Side-chain requirements for a minibinder against a DUF2591 domain-containing protein

An acidic protein surface poses a problem of compensation. Its carboxylates are well hydrated, and a binder that covers them must repay the displaced water with salt bridges, hydrogen bonds or the burial of nearby nonpolar groups. The site considered here, on a DUF2591 domain-containing protein from Gammaproteobacteria, is of this kind, with aspartates and glutamates interspersed among uncharged residues in loops, strands and a helical segment.

The target sequence is: MIQNEKDFIDWIDRQLNEDLPTQIVAFNINIYESPFNIEIVGSSEFDPEDEDWTCSEDWVPESQVISVSNSIFGSSWEKAQDNILAMAKHYIQSSSKNTHTLKAAKAFAVGFVDGNLSYVQ

The starting design, a helical minibinder of 88 residues, is: SREALLAELERLQILLSVNISKYKKVLRFIKMHEADIAEAEAAGNGAAEQARVEKNENGIVALKGEGVTLIERMESLIAQIKEVEAQL

Predicted starting complex, target first:
């Protein structure tokens, strides 16, 4: 379970230890409500004008989803997404081993599957 | 053990819910592409409109493929849930 930002950073860096298919060009964190879970997935497609690139899940880590503490969720889905976005921004600015994978991608975004994307960079 | 089976059941149920949500997202984007096709066709019959229709039609084909994959995953998860339940 992710209980704080350090747990988030450690989790995402660990997920990126896998050997990624060479066609992966973009990443997305899917956020689920009830229960509060997240996953990172990779896509072989990216279109800045069309969010359906996130439906192309060409890389899914073996461990898949992880539960997140409701304390990180906050009082609304907007706040939950803002909190995940903030932690993702802090991850790519960190000295963690695998940050280069996300920095080199065409896109890295977060969002509820039923909502809009927020781009980390 | 029973505890391990109950934990596996909860995990599988969460994964099923996740894939249902992804399937609903695919259907929403198909509807969005269908609406854009209708808008392009209403705007005219020129080369620009035909290209816009073709791009959206290609998107729908790809999304239907993702939809089939998600249905297959949901069916597999349902079968696994039944297997775990039978062991309890």
């Amino acid at each position: 379970m992710i209980q704080n930002e350090k747990d988030f950073i450690d989790w995402i860096d660990r997920q990126l230890n896998e050997d990624l298919p060479t066609q992966i060009v973009a990443f997305n964190i899917n956020i689920y409500e009830s229960p509060f879970n997240i996953e990172i997935v990779g896509s072989s497609e990216f279109d800045p004008e069309d969010e359906d690139w996130t439906c192309s899940e060409d890389w899914v880590p073996e461990s898949q989803v992880i539960s997140v503490s409701n304390s990180i969720f906050g009082s609304s889905w907007e706040k939950a997404q803002d909190n995940i976005l903030a932690m993702a921004k802090h991850y790519i600015q960190s000295s963690s081993k695998n940050t280069h994978t996300l920095k080199a991608a065409k896109a890295f975004a977060v969002g509820f599957v039923d909502g809009n994307l927020s781009y980390v960079q | 053990s029973r505890e391990a089976l109950l934990a596996e059941l909860e995990r599988l149920q969460i994964l099923l819910s996740v894939n249902i949500s992804k399937y609903k997202k695919v259907l929403r984007f198909i509807k969005m592409h269908e609406a854009d096709i209708a808008e392009a066709e209403a705007a005219g019959n020129g080369a620009a409109e035909q290209a816009r229709v073709e791009k959206n039609e290609n998107g729908i084909v790809a999304l239907k493929g993702e939809g089939v994959t998600l249905i297959e995953r949901m069916e597999s998860l349902i079968a696994q849930i039944k297997e775990v339940e039978a062991q309890l």

Each step applies one or more mutations to the best design so far, called the reference. Every statement about binding rests on a prediction for the interface, and structures and outcomes alike are computed rather than measured.

The first step is K55->E/L63->N, in helix 2, and modeling suggests that the binder loses affinity. Binder K55 forms a salt bridge with target D47, whereas glutamate finds no lasting partner. At position 63, a nonpolar contact with target C55 gives way to a hydrogen bond with target D52. The new bond apparently fails to repay the losses, and the starting design remains the reference.

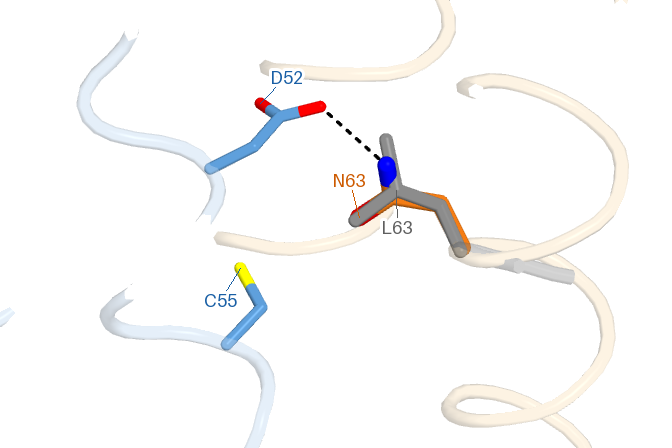
Binder mutation L63->N is shown with the old side chain in gray, the new one in orange and target D52 and C55 in blue. Throughout, dashed lines are the polar contacts of just the one model drawn; the description keeps to bonds found in a majority of the models.

The S21->E variant, altered in helix 1, is predicted to keep about the same affinity. Glutamate lies against target Y32 as serine does, and binder R28 gains contact with target D114. Neither brings a clear benefit, so the mutation is not kept.

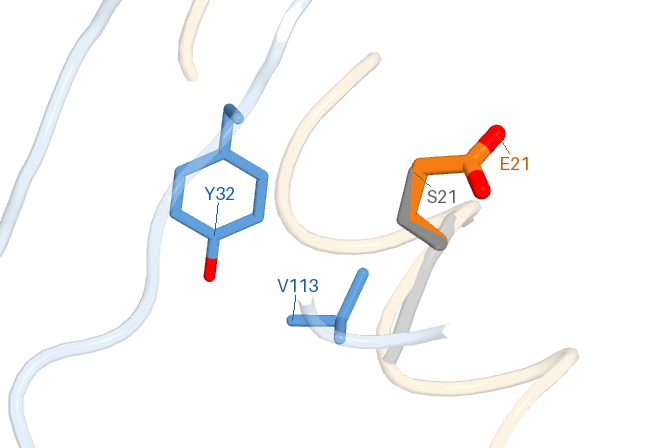
Binder mutation S21->E is shown beside target Y32 and V113.

If F29->N is made in helix 1, binding is likely to be comparable. The phenyl ring covers target E51, D52 and C55, while asparagine hydrogen bonds to D52. Binder L63 also reaches target D52, and binder K55 loses its bridge to target D47. These changes may roughly cancel, and F29 stays.

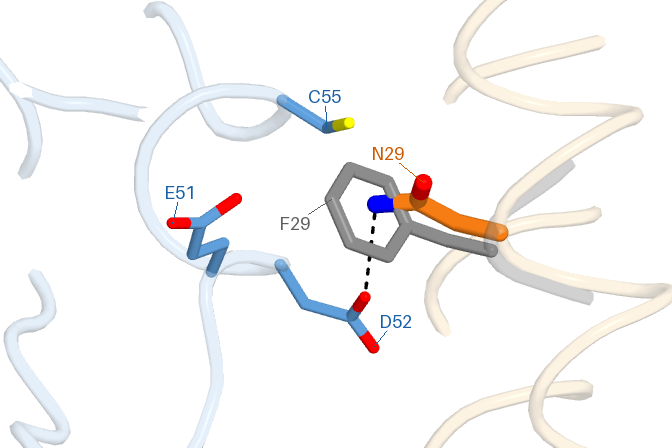
Binder mutation F29->N is shown with target E51, D52 and C55.

With F29->Y, computed binding comes out about equal to the reference. Tyrosine preserves the ring's contacts with target E51, D52 and C55 and adds a hydrogen bond to E51. Such a bond may be worth little more than the bonds to water it replaces, and the reference is unchanged.

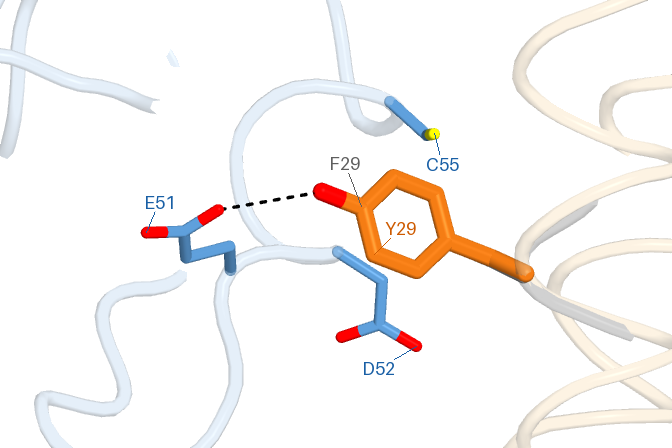
Binder mutation F29->Y is shown with target E51, D52 and C55.

Upon K22->T/K25->R, in helix 1, modeling suggests a large loss of affinity. In the reference, binder K22 pairs with target E39 and E57, while binder K25 hydrogen bonds to target T54 and lies along target C55 and V113. The variant cannot be placed reliably on the target, so its contacts are unknown. Removing a charge that serves neighboring carboxylates is a plausible cost, but the arginine may also contribute. Both lysines stay.

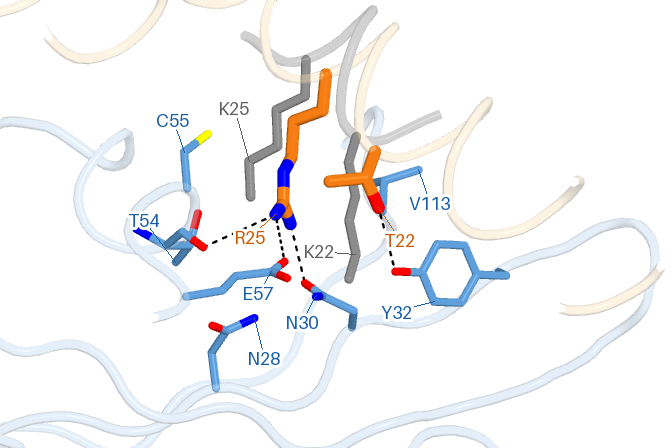
Binder mutations K22->T/K25->R are shown amid target residues including Y32, T54, C55, E57 and V113.

The R11->Y variant is predicted to gain affinity. Arginine at this early position in helix 1 has no persistent partner. Tyrosine hydrogen bonds to the backbone of target Q64 and rests against target V65, which binder L15 now also touches. A rigid ring ending in a hydroxyl seems to suit a loop that offers both a nonpolar side chain and an accessible backbone. This variant becomes the reference.

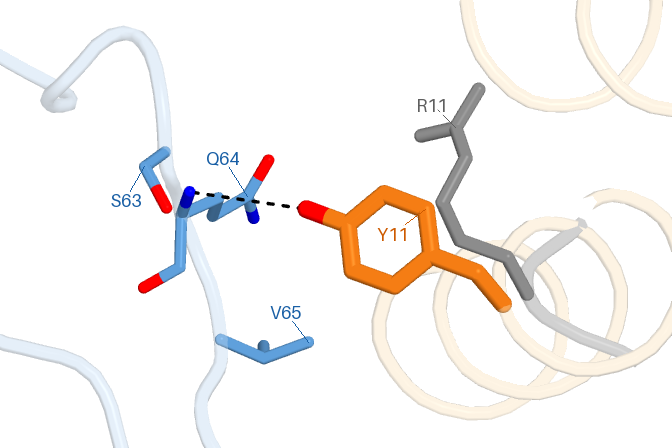
Binder mutation R11->Y is shown beside target S63, Q64 and V65.

If I14->R/L63->S is made, binding is likely to be much poorer. Arginine, in helix 1, keeps the isoleucine's contact with target P35, reaches target N37 and hydrogen bonds to target S67. Serine, in helix 2, gives up the leucine's contact with target C55 and only grazes target D52. Exchanging hydrophobic side chains for polar ones may outweigh the added contacts, although the cost cannot be assigned to either mutation. Neither is kept.

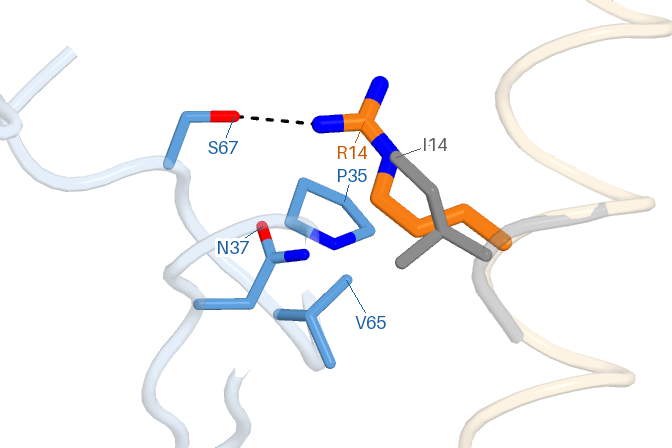
Binder mutation I14->R is shown with target P35, N37, V65 and S67.

With L15->K/E66->L, predicted binding comes out far weaker than for the reference. Binder L15, in helix 1, sits against target Q64 and V65, which lysine scarcely reaches. In helix 2, leucine keeps the contact of binder E66 with target C55 and removes a negative charge from an acidic neighborhood. Any relief of repulsion appears insufficient, and the pair is set aside.

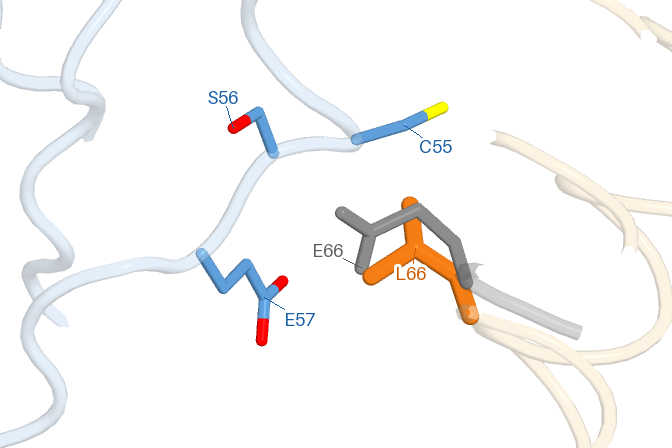
Binder mutation E66->L is shown near target C55, S56 and E57.

Modeling suggests that, upon Y11->A, the binder loses affinity. Alanine engages neither target Q64 nor V65. Binder L15 also loses both residues, and binder E66 loses target C55, so the tyrosine may help seat the binder beyond its own position. Y11 is retained.

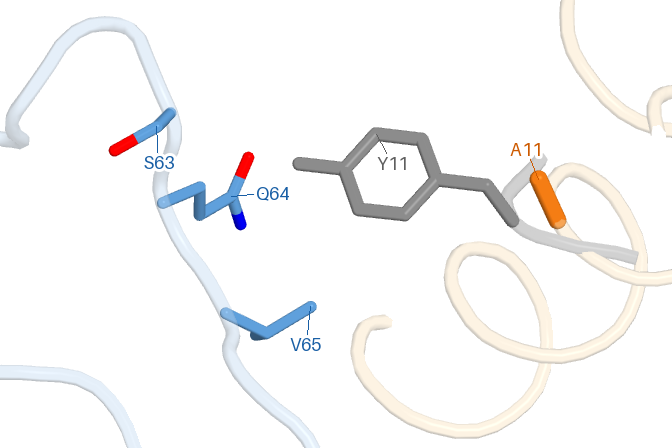
Binder mutation Y11->A is shown beside target S63, Q64 and V65.

The L15->A/K25->E variant suffers a large loss of predicted affinity. Alanine no longer reaches target Q64 and V65, although binder V18 picks up the latter. Glutamate gives up target T54 and C55 and lies against target V113 and D114, while binder R28 loses its hydrogen bond to the V113 backbone. Reduced nonpolar contact and an acid placed beside an aspartate are both plausible penalties, and the reference stands.

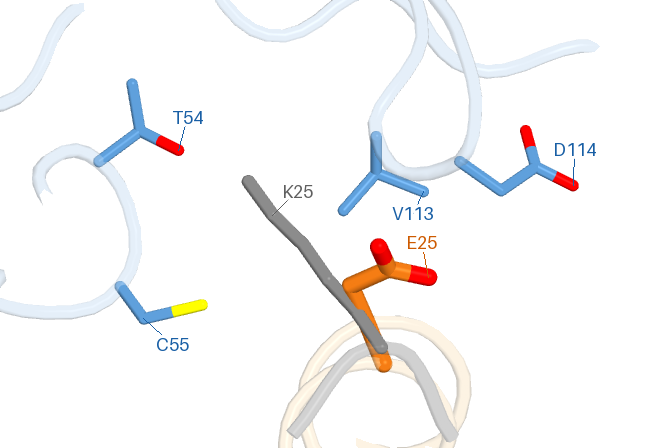
Binder mutation K25->E is shown with target T54, C55, V113 and D114.

If L15->K is made alone, binding is likely to be poorer. Lysine only brushes target E62, Q64 and V65, and binder Y11 loses its backbone hydrogen bond. New contacts of binder V18 with target V65 and binder E66 with target S56 apparently do not compensate. This loop seems to favor a fitted nonpolar side chain over a positive charge, despite the nearby glutamate, and L15 stays.

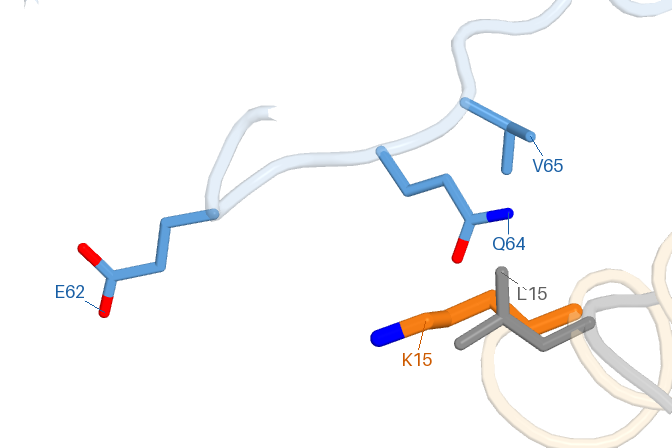
Binder mutation L15->K is shown beside target E62, Q64 and V65.

With L6->E, computed binding comes out about level with the reference. Neither side chain at this position near the start of helix 1 holds a contact with the target, which is consistent with a neutral result. The mutation is not carried forward.

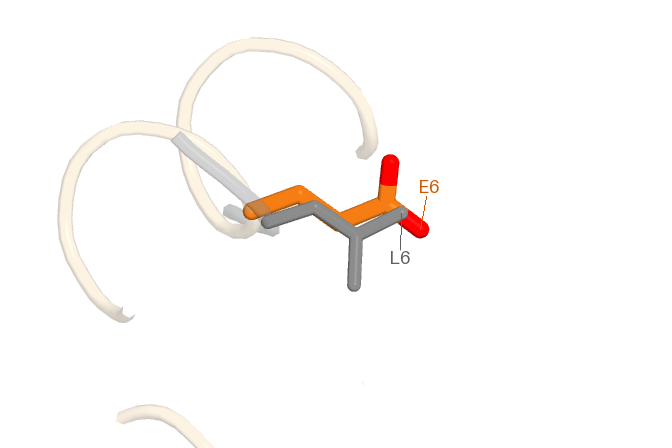
Binder mutation L6->E is shown with no target residue close enough to draw.

Upon R28->M/L63->N, modeling indicates a loss of affinity. Methionine, in helix 1, lacks the arginine's hydrogen bond to the backbone of target V113, and asparagine again trades target C55 for a hydrogen bond to target D52. The pair is dropped. Each variant with a polar residue at binder position 63 fares worse, but each carries another mutation, so the case for leucine is circumstantial.

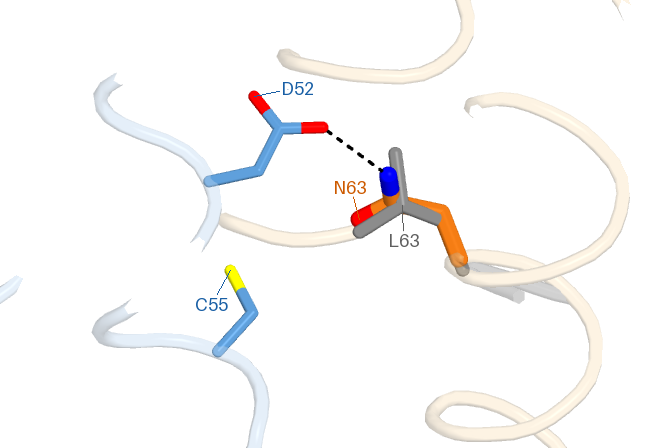
Binder mutation L63->N is shown with target D52 and C55.

The K25->Y variant is predicted to lose affinity. The ring lies against target V113 and D114 but lacks the lysine's hydrogen bond to target T54 and its contact with target C55. Binder R28 also loses its backbone hydrogen bond. Aromatic bulk appears to be a poor substitute for these interactions, and the lysine is kept.

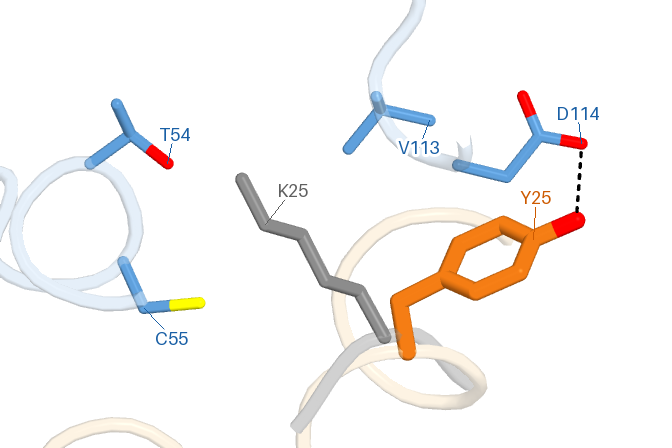
Binder mutation K25->Y is shown with target T54, C55, V113 and D114.

If K25->L is made, binding is again likely to be poorer. Leucine preserves the contacts with target C55 and V113, yet the hydrogen bond to target T54 disappears, as does that from binder R28 to target V113. This suggests that lysine contributes through its amino group as well as its hydrocarbon stem. The reference is unchanged.

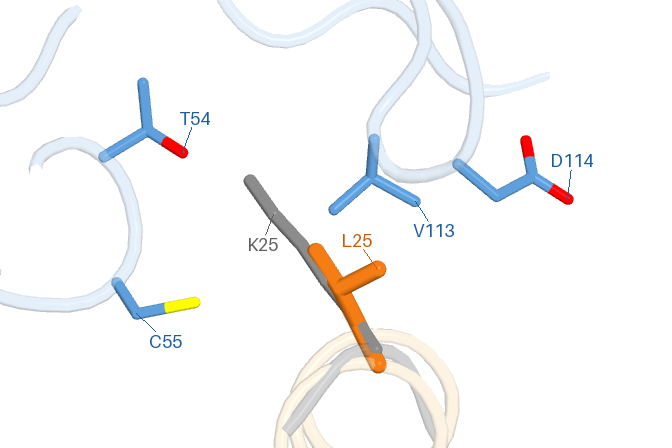
Binder mutation K25->L is shown with target T54, C55, V113 and D114.

With I14->M/S21->I, predicted binding comes out about equal to the reference. Methionine extends the contact at target P35 to target Y32 and N37. Isoleucine settles against target Y32 and V113, which serine only skims in the current reference. The contacts do not explain why this broader coverage brings no gain, and neither mutation is kept.

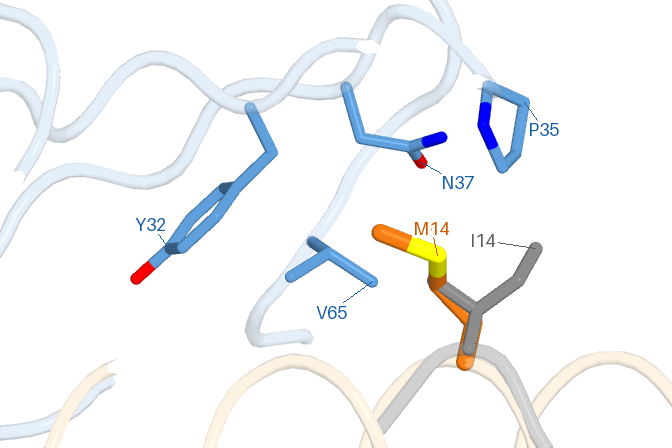
Binder mutation I14->M is shown with target Y32, P35, N37 and V65.

Modeling suggests that, upon S21->L/L77->N, the binder gains affinity. Leucine at position 21 turns a glancing approach to target Y32 into firm contact, while position 77, in helix 2, has no stable target contact before or after. Covering the aromatic ring is the more obvious explanation, but neither mutation is tested alone, and glutamate and isoleucine also reach that ring in variants that show no gain. If position 21 is responsible, leucine's particular shape presumably matters. Both mutations enter the reference.

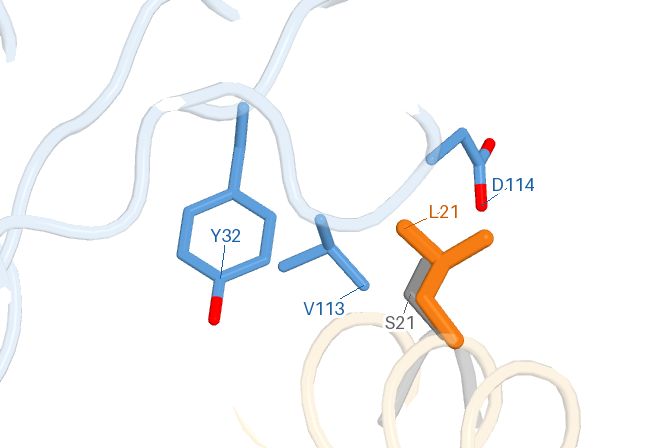
Binder mutation S21->L is shown beside target Y32, V113 and D114.

The Y11->V variant loses affinity in the model. Valine keeps neither the hydrogen bond to the backbone of target Q64 nor the contact with target V65. Together with alanine and arginine, it suggests that neither nonpolar character nor length is enough here without the ring and its hydroxyl. Y11 remains.

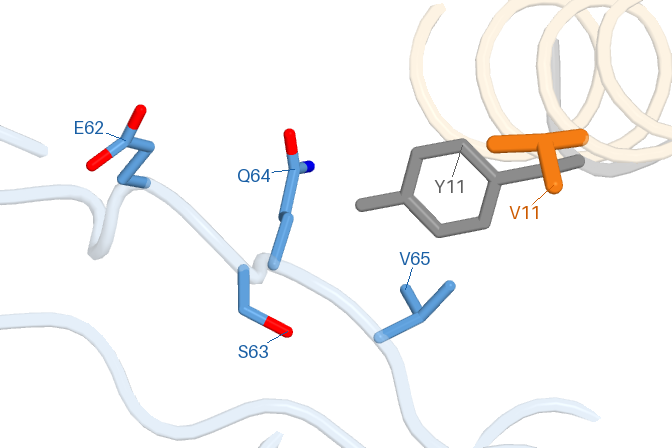
Binder mutation Y11->V is shown with target E62, S63, Q64 and V65.

If L70->F is made in helix 2, binding is likely to be better. Leucine makes no sustained contact with the target, whereas phenylalanine reaches target C55 and E57. The larger ring probably extends the covered surface around the cysteine without adding a polar group that needs a partner. The mutation is carried forward.

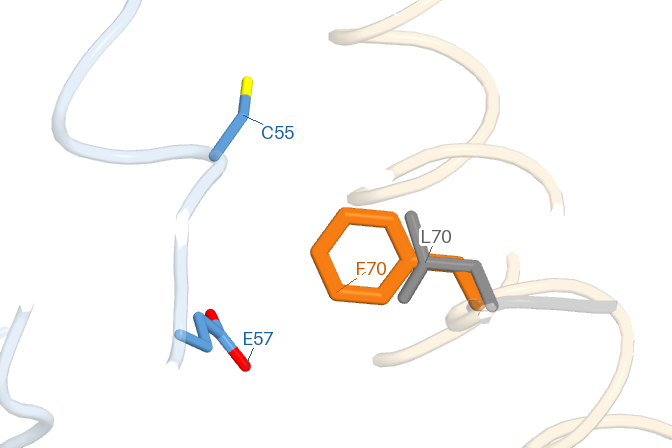
Binder mutation L70->F is shown beside target C55 and E57.

The best design overall thus carries R11->Y/S21->L/L70->F/L77->N. It is predicted to bind far better than the starting design, and its interface is modeled with confidence.

Its sequence is: SREALLAELEYLQILLSVNILKYKKVLRFIKMHEADIAEAEAAGNGAAEQARVEKNENGIVALKGEGVTFIERMESNIAQIKEVEAQL

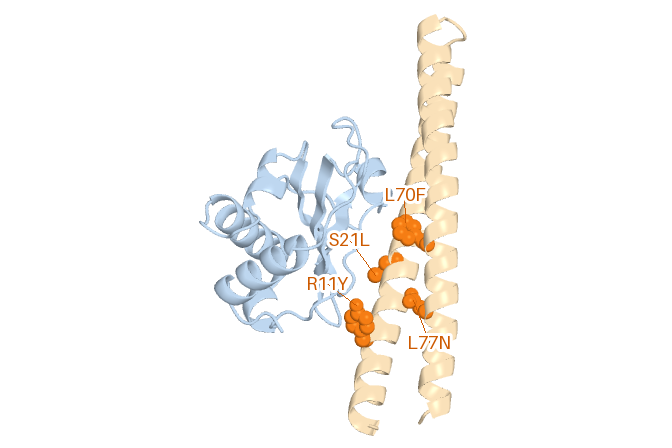
The whole final complex is shown with the target in pale blue, the binder in pale orange and the side chains that differ from the start as orange spheres.

The predictions favor a binder that meets the uncharged parts of this site with fitted nonpolar or aromatic side chains. On helix 1, this means tyrosine at 11 and leucine at 15 for target Q64 and V65, with binder I14 against target P35 and binder V18 and L21 against target Y32. Binder V26, F29, L63 and F70 gather around target C55. Position 70 prefers phenylalanine to leucine, while position 29 also tolerates tyrosine or asparagine.

Toward the acidic residues, the favored design presents positive charges and hydrogen-bond donors. Binder K22 pairs with target E39 and E57, binder R28 with target D114 and the V113 backbone, binder H33 with target D52, binder K55 with target E49, and binder R73 with target E57. Most of these pairings are not tested singly, and the firmest evidence for a basic residue concerns binder K25, which combines a hydrogen bond to target T54 with nonpolar contact. The predictions argue against small residues at 11, lysine at 15 and replacement of K25. Less directly, they disfavor removing K22 or R28, placing an acid at 55 and making position 63 polar. They favor keeping close nonpolar fit and existing hydrogen bonds together, since an added contact does not by itself improve predicted binding.